# Varying a minibinder against a bacterial YdhG-like domain-containing protein

Target, a bacterial YdhG-like domain-containing protein: MAAKRAAKSTRDGSAEVTALLEERAHPLRKDIDQVRKIILGIDPSISEAVKWNTASFRTTEFFAAVHLRSEDHVQLVFHTGAKVKQSAQHGVELDDPDGLCRWLAKDRCLVTLAAVTRQRKALESLVRQWIRQLE

Starting minibinder, 85 residues: SEKEVLKQIEEVEDELDKTISKLFASKTVKELEEYLKQMEELLKKAKKIKKDNPSMAKTAQLLILFVQEFTAMLKMLAKQFAENQ

Co-folded model of the target and the binder:
């Protein structure tokens, strides 16, 4: 009977994300789990869930999805959600000194992590900058 | 009415979200191509909403741009999948 949930977020989808990743048997599973830990540790407002049939991260809205077809390096698609927003015209701007982003649109970028442990601080910086601009 | 136009926009957004989910779940190039074709139909719907509702043209234009940008993103991700085969 100790089901007292000290839940940090009522929208925690971590069990479903873990189950999806187990089913996919992804070759980068260890690195993906490390990325999950890093991103979830940035801010209490961040939670994870399955969205777009992949591991995804959200605050109020989803802002990042793991690109599971990438089997050489962990890739994330940063985005601004599935609802029409002014960001499609205005865009998002990032200070990206390590060059991790490949821009697909003004408010969509592909972040590639060749060495997750070494790139932890760079990833944290990009995520903080991104979620600040979603408001 | 404005409520009816916003509901039509929401329906396109919902279909877009479902189509993106299917694209991410796709296991073959043929499946990816079929869902990209569905993105083209969503673009046609967005353009029709704008054409039919000039009083809401700015909002409908944002929907058109949004569908175009997702389509470009999905085409690039599909190209990466094909190159990794």
């Amino acid at each position: 009977m100790a089901a007292k949930r000290a839940a940090k977020s009522t929208r925690d989808g971590s069990a479903e994300v873990t189950a999806l990743l187990e089913e996919r048997a992804h070759p980068l599973r260890k690195d993906i789990d490390q990325v999950r830990k890093i991103i979830l540790g940035i801010d209490p407002s961040i939670s994870e869930a399955v969205k777009w049939n992949t591991a995804s991260f959200r605050t109020t809205e989803f802002f990042a999805a793991v690109h599971l077809r990438s089997e050489d390096h962990v890739q994330l698609v940063f985005h601004t959600g599935a609802k029409v927003k002014q960001s499609a015209q205005h865009g998002v701007e990032l200070d990206d000194p390590d060059g991790l982003c490949r821009w697909l649109a003004k408010d969509r970028c592909l972040v590639t992590l060749a060495a997750v442990t070494r790139q932890r601080k760079a990833l944290e910086s990009l995520v903080r900058q991104w979620i600040r601009q979603l408001e | 009415s404005e409520k009816e136009v916003l509901k039509q926009i929401e329906e396109v957004e919902d279909e877009l979200d479902k189509t993106i989910s299917k694209l991410f779940a796709s296991k073959t190039v043929k499946e990816l191509e079929e869902y990209l074709k569905q993105m083209e139909e969503l673009l046609k719907k967005a353009k029709k909403i704008k054409k039919d509702n000039p009083s809401m043209a700015k909002t409908a234009q944002l929907l058109i741009l949004f569908v175009q940008e997702f389509t470009a993103m999905l085409k690039m991700l599909a190209k990466q999948f094909a190159e990794n085969q």

The binder lay against the site with two helices. Helix 1 and the loop after it met the target's K51 and its loop residues W52, N53, R69 and A82 to V84. Helix 3 shared several of these and extended over the target's Q89 and its strand residues V77, R102, L104, A105, R108 and L110.

All structures and binding effects described here were computed, not measured. Each round was built on the baseline, the best design up to that point, and compared with it.

## Round 1: F66V

The binder's F66, in helix 3, rested against the target's A82, K83 and V84. The predicted effect of F66V was better target engagement than the starting design's.

Valine only grazed that loop, but the binder's L16 now reached target A82, and its F70 reached G81 and A82. Binder D17 and F24 lost contact with target A82 and T54, respectively. Removing the rigid ring may have let the loop settle against neighboring side chains. F66V was carried forward.

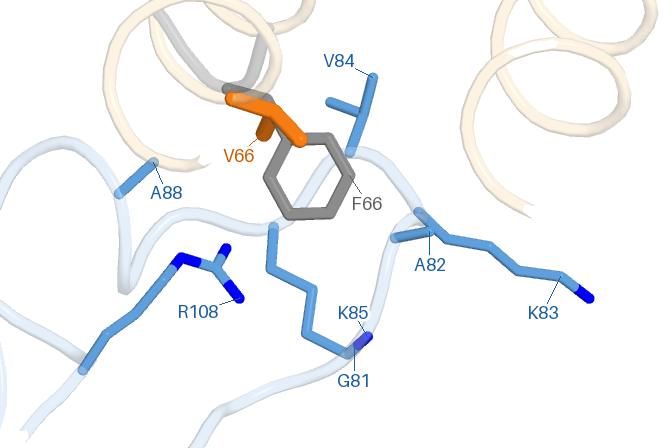
F66V beside target G81 to K85, A88 and R108, with the old side chain gray, the new one orange and target residues blue. Each close-up shows one of several predicted models, with close polar atoms joined by dashes; the text follows the consensus of the predictions, so the two can differ.

## Round 2: S21I and M73K

In helix 1, the binder's S21 touched target W52 and made a backbone hydrogen bond with N53. In helix 3, its M73 lay against target V77, L104 and R108. For the double variant, binding was expected to be far weaker than the baseline's.

No reliable bound structure emerged. Lysine may have been costly on a greasy patch beside an arginine, or isoleucine may have crowded the tryptophan, but neither mutation was tested alone. Both were dropped.

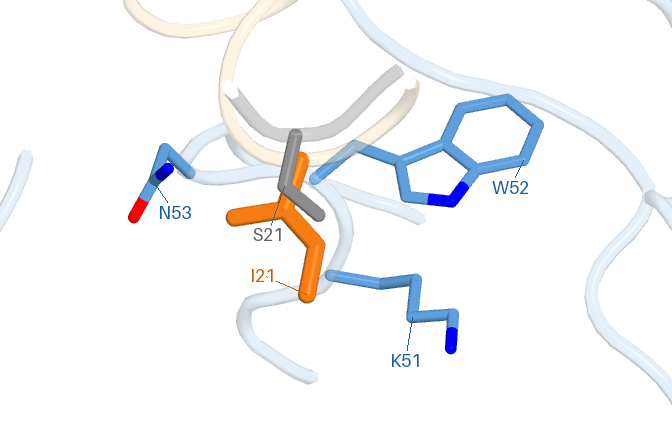
S21I near target K51, W52 and N53, with the variant laid onto the earlier design's pose.

## Round 3: D17Y

The binder's D17, in helix 1, formed a salt bridge with target K51 and a hydrogen bond with W52. In our computational screen, D17Y was predicted to weaken binding sharply.

The variant could not be placed on the target with confidence and was set aside. Tyrosine is uncharged and much larger than aspartate, so it probably could not preserve these two polar interactions.

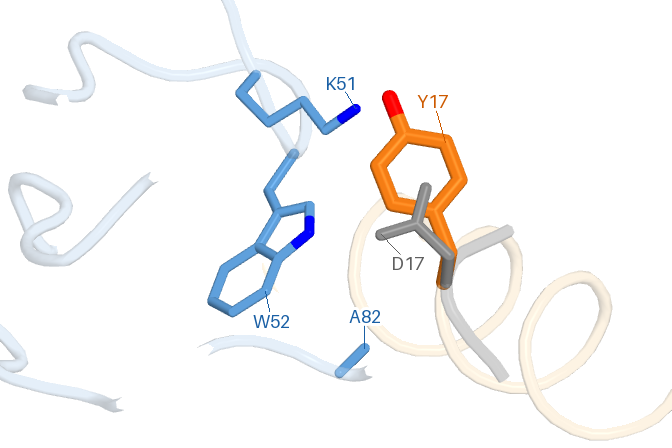
D17Y beside target K51, W52 and A82.

## Round 4: F70E

The ring of the binder's F70, in helix 3, sat among target W52, G81, A82 and R108. With F70E, modelled engagement fell far below the baseline's.

The bound arrangement was too uncertain to interpret. Glutamate could in principle pair with the arginine, but stripping water from a carboxylate in this confined spot may have cost more than pairing returned. The baseline stood.

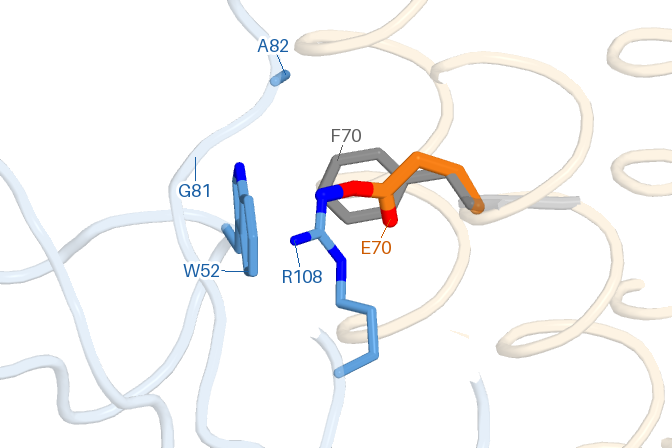
F70E among target W52, G81, A82 and R108.

## Round 5: D17F and I20L

Both mutations lay in helix 1, where the binder's D17 bonded to target K51 and W52, and its I20 leaned on the same tryptophan. This variant was expected to bind much more weakly than the baseline.

It yielded no trustworthy pose and was discarded. As in round 3, an aromatic ring had replaced the aspartate, so loss of the salt bridge was a plausible cause, although the contribution of I20L could not be separated.

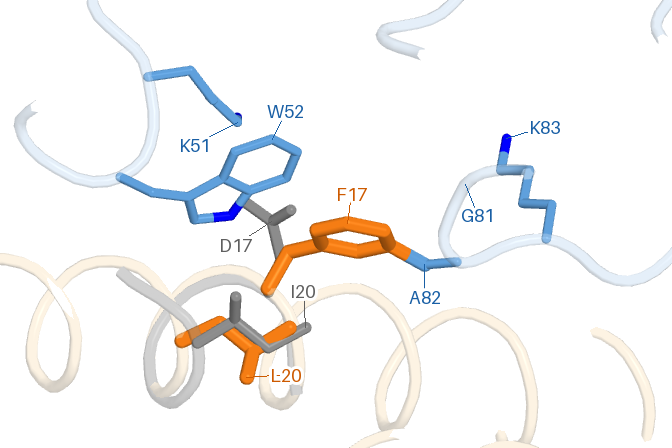
D17F and I20L near target K51, W52 and G81 to K83.

## Round 6: F70S

The binder's F70, still in contact with target W52, G81, A82 and R108, was changed to serine. The screen predicted that F70S would strengthen binding greatly.

Serine only brushed target G81 and R108, but three other binder residues gained contacts: D17 with target A82, F24 with target V77, and L62 with target Q86. A small, neutral side chain may have let both helices seat better, without the charge that glutamate brought. A residue with many contacts can still be in the way. F70S joined F66V in the baseline.

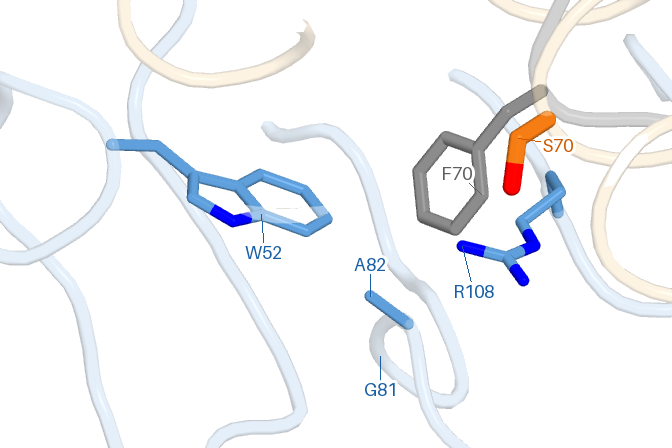
F70S among target W52, G81, A82 and R108.

## Round 7: E69N

The binder's E69, in helix 3, touched target A88, A105 and K106 and hydrogen-bonded to the K106 backbone, while lying near the like charge of D107. The computed effect of E69N was a steep reduction in engagement.

No dependable complex was obtained. Shortening the side chain may have sacrificed its contacts, outweighing any relief from repulsion in this background. The baseline was unchanged.

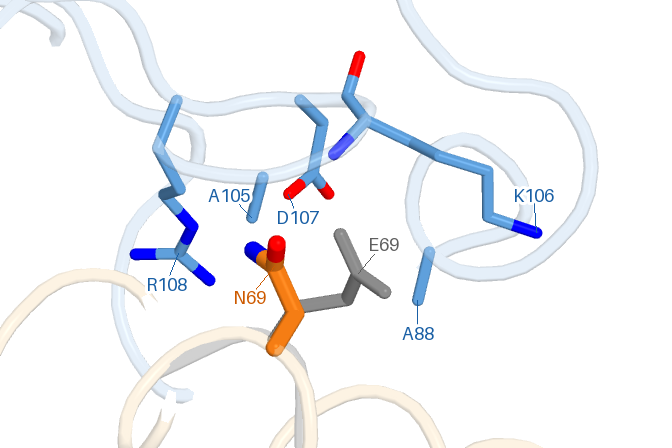
E69N near target A88 and A105 to R108, with the variant laid onto the earlier design's pose.

## Round 8: M76Y

Farther along helix 3, the binder's M76 rested on target L104. For M76Y, expected binding was on par with the baseline's.

Tyrosine spread across target R102, L104 and L110 and hydrogen-bonded to R102. Elsewhere, binder D14 gained a salt bridge with target K83, binder F24 traded target V77 for T54, and binder L77 lost target L104. Gains and losses may have cancelled, and the variant did not replace the baseline.

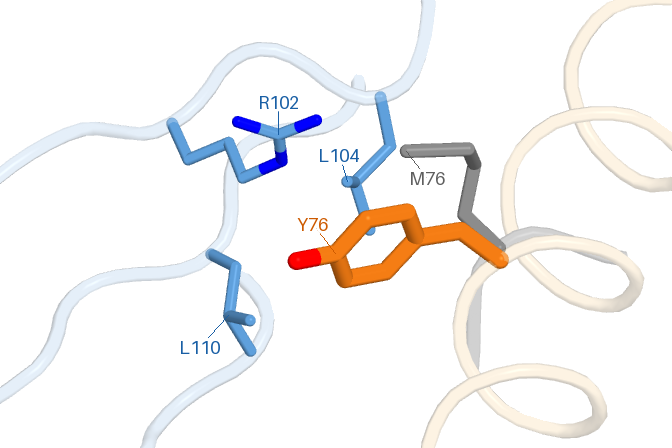
M76Y beside target R102, L104 and L110.

## Round 9: E69N and M76Y

This round combined the previous two mutations, replacing the binder's E69, next to target A88 and A105 to D107, and its M76, on target L104. In the screen, the pair was predicted to strengthen binding.

Binder N69 hydrogen-bonded to target D107 and the backbone of A88 while still touching A105. Binder Y76 made the same contacts as in round 8. Some packing was lost, including that of binder V66 on target V84.

Alone, E69N had been strongly unfavorable and M76Y neutral, so the benefit belonged to the combination. Perhaps tyrosine steadied helix 3 enough for asparagine to turn a charge repulsion into a hydrogen bond. Both mutations entered the baseline.

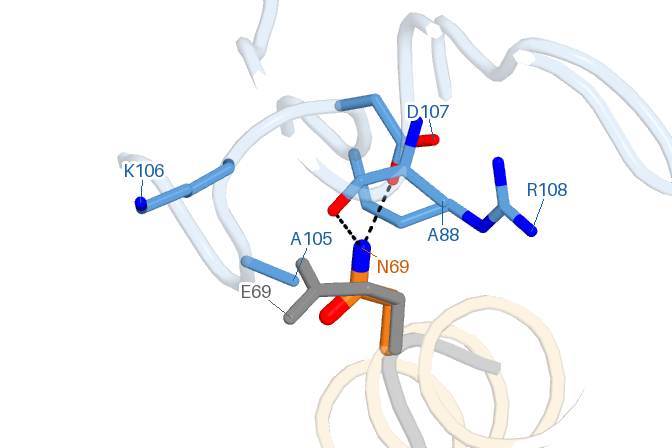
E69N beside target A88 and A105 to R108.

## Round 10: L32S

The binder's L32, in helix 2, made only glancing contact with target R69. Predicted engagement with L32S was comparable to the baseline's.

Serine formed a hydrogen bond with that arginine, but the binder's F24 and S26 lost their backbone hydrogen bonds to it. The arginine seemed simply to have exchanged partners, and leucine was retained.

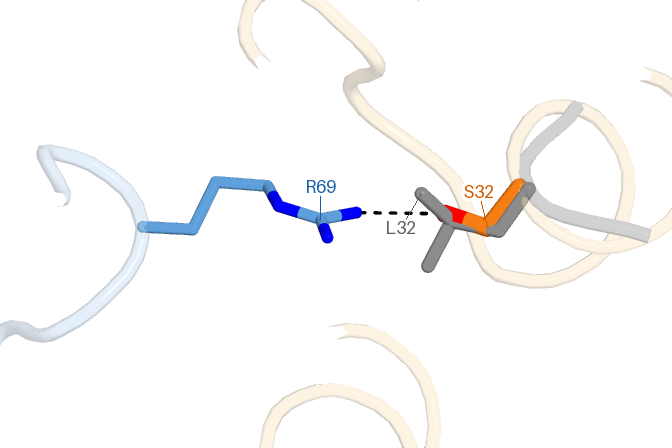
L32S beside target R69.

## Round 11: S70D

In the current baseline, the binder's S70 hydrogen-bonded to target R108. For S70D, binding was expected to be far weaker.

Aspartate did form a salt bridge with that arginine. However, binder D17 and V66 lost their packing against target A82 and K83, respectively, and binder S21 lost its backbone hydrogen bond with target N53. Together with F70E, this suggested that a negative charge here disturbed the surrounding fit, even with a positive partner available. Serine stayed.

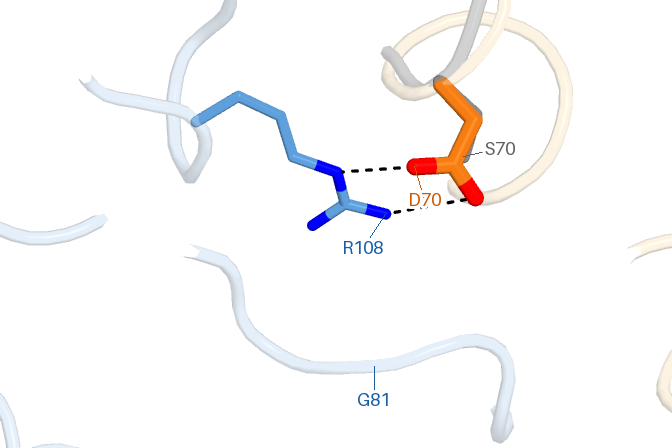
S70D beside target G81 and R108.

## Round 12: L65I

The binder's L65, in helix 3, lay against target A88 and Q89. Our screen predicted that L65I would leave binding essentially unchanged.

Isoleucine kept both contacts, and binder L62 gained one with target Q89. Either aliphatic shape apparently covered this surface adequately, and the mutation was not adopted.

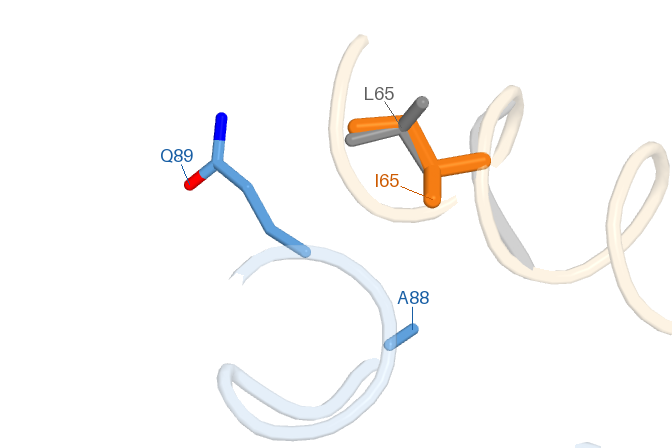
L65I beside target A88 and Q89.

## Round 13: V66M

The binder's V66 now touched target A82 and K83. V66M had little effect on modelled engagement relative to the baseline.

Methionine kept target A82 and exchanged K83 for A88. Since this longer, flexible chain was tolerated, the original phenylalanine's drawback may have been its broad, stiff ring. Valine remained in place.

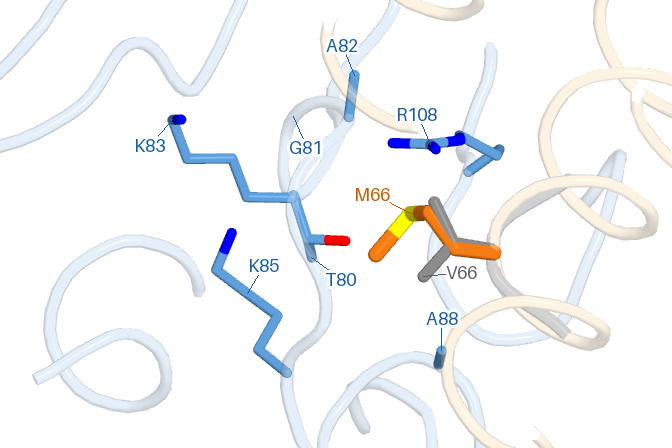
V66M near target T80 to K83, K85, A88 and R108.

## Round 14: Q80I

Near the end of helix 3, the binder's Q80 scarcely reached target H67, Q75 and L110. The Q80I variant was expected to bind about as well as the baseline.

Isoleucine skimmed the same residues just as lightly, probably sitting too far away to bury much hydrophobic surface. Glutamine was kept.

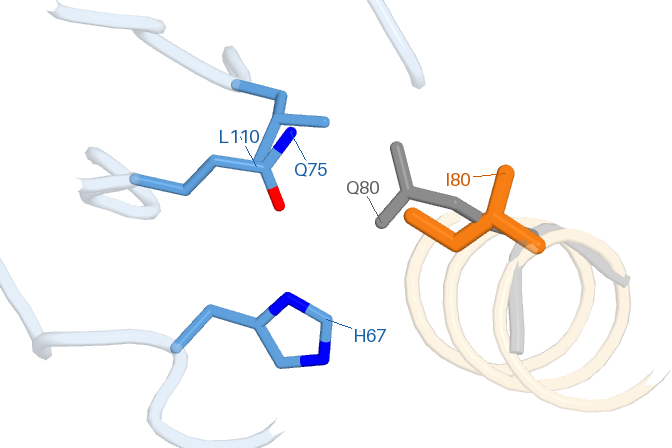
Q80I near target H67, Q75 and L110.

## Round 15: E13Q

The binder's E13, in helix 1, lay along target K83 and hydrogen-bonded to the backbone of V84. In the screen, E13Q was predicted to make no appreciable difference to binding.

Glutamine preserved both interactions, suggesting that reach and hydrogen bonding mattered more than charge, despite the nearby lysine. The baseline held.

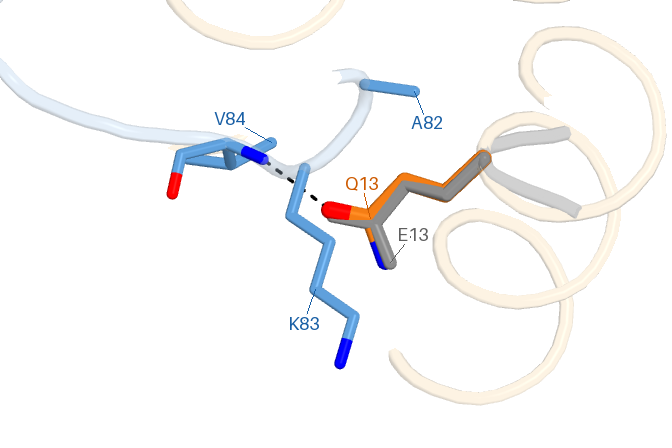
E13Q beside target A82, K83 and V84.

## Round 16: A72F

The binder's A72, in helix 3, sat at the fringe of target L104 and A105. Computed engagement with A72F was similar to the baseline's.

The ring made fuller contact with target A105, but may have remained too exposed to add much. The mutation was not carried forward.

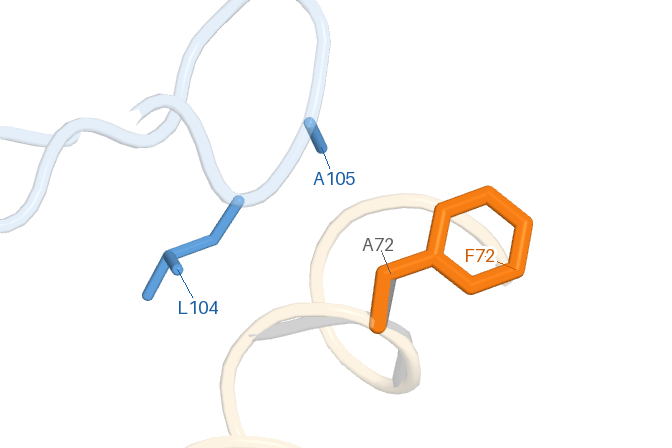
A72F beside target L104 and A105.

## Round 17: A25G

At the end of helix 1, the binder's A25 touched target N53. For A25G, expected binding roughly matched the baseline's.

Glycine was left with only faint contact to target N53 and R69, so the alanine's methyl group probably contributed little. The baseline kept alanine.

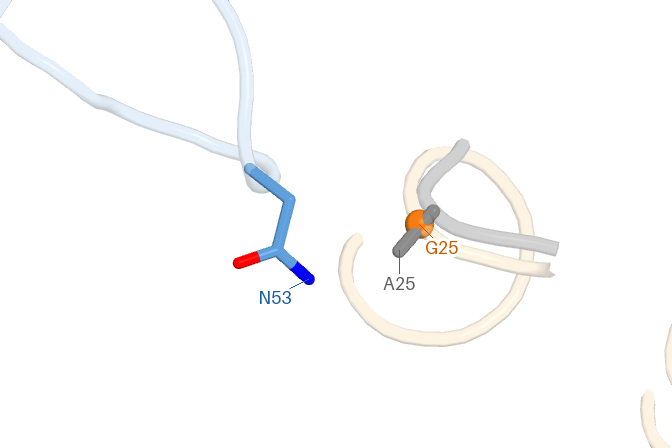
A25G beside target N53.

## Round 18: L62Q

The binder's L62, in helix 3, rested against target V84 and Q86. Our screen predicted that L62Q would leave binding about the same.

Glutamine held on to target V84 but not Q86. This position probably lay near enough to solvent to accept a polar side chain. Leucine was retained.

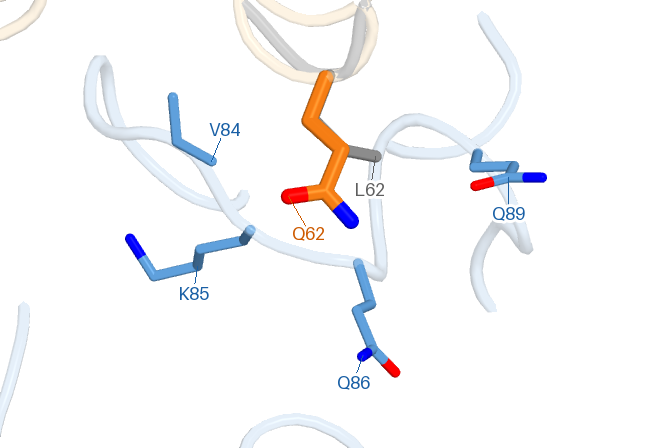
L62Q near target V84, K85, Q86 and Q89.

## The final design and what the target wants

The best design was the round 9 variant, carrying F66V, E69N, F70S and M76Y. It was predicted to bind far better than the starting design, and its interface was modelled with confidence.

Final sequence: SEKEVLKQIEEVEDELDKTISKLFASKTVKELEEYLKQMEELLKKAKKIKKDNPSMAKTAQLLILVVQNSTAMLKYLAKQFAENQ

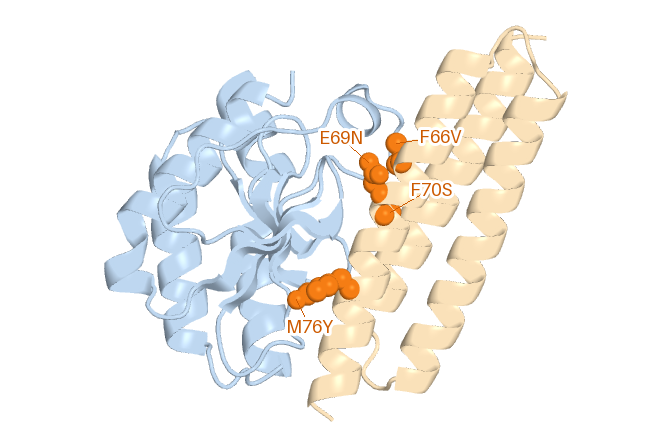
The whole final complex, with the target pale blue, the binder pale orange and the side chains that differ from the start as orange spheres.

On binder helix 1, the predictions favored keeping D17, a short acidic side chain that bonded to target K51 and W52; both variants with an aromatic ring there fared much worse. The binder's I20, S21 and F24 surrounded that tryptophan, while its L23, F24 and S26 made backbone hydrogen bonds with target R69.

On binder helix 3, they favored an aliphatic residue over phenylalanine at 66 and a small, neutral serine at 70. They also favored asparagine at 69, facing target D107, but only together with tyrosine at 76, lying across target R102, L104 and L110. The binder's hydrophobic M73 and L77 covered target V77. Binder positions 13, 25, 32, 62, 65, 72 and 80 each tolerated the one substitution tried, without a predicted gain.

The predictions argued against a negative charge or a bulky ring at binder position 70, against E69N without M76Y, and against the combination of S21I and M73K. Overall, they favored modest side chains beside the target's G81 to V84 loop, with polar anchors on either side.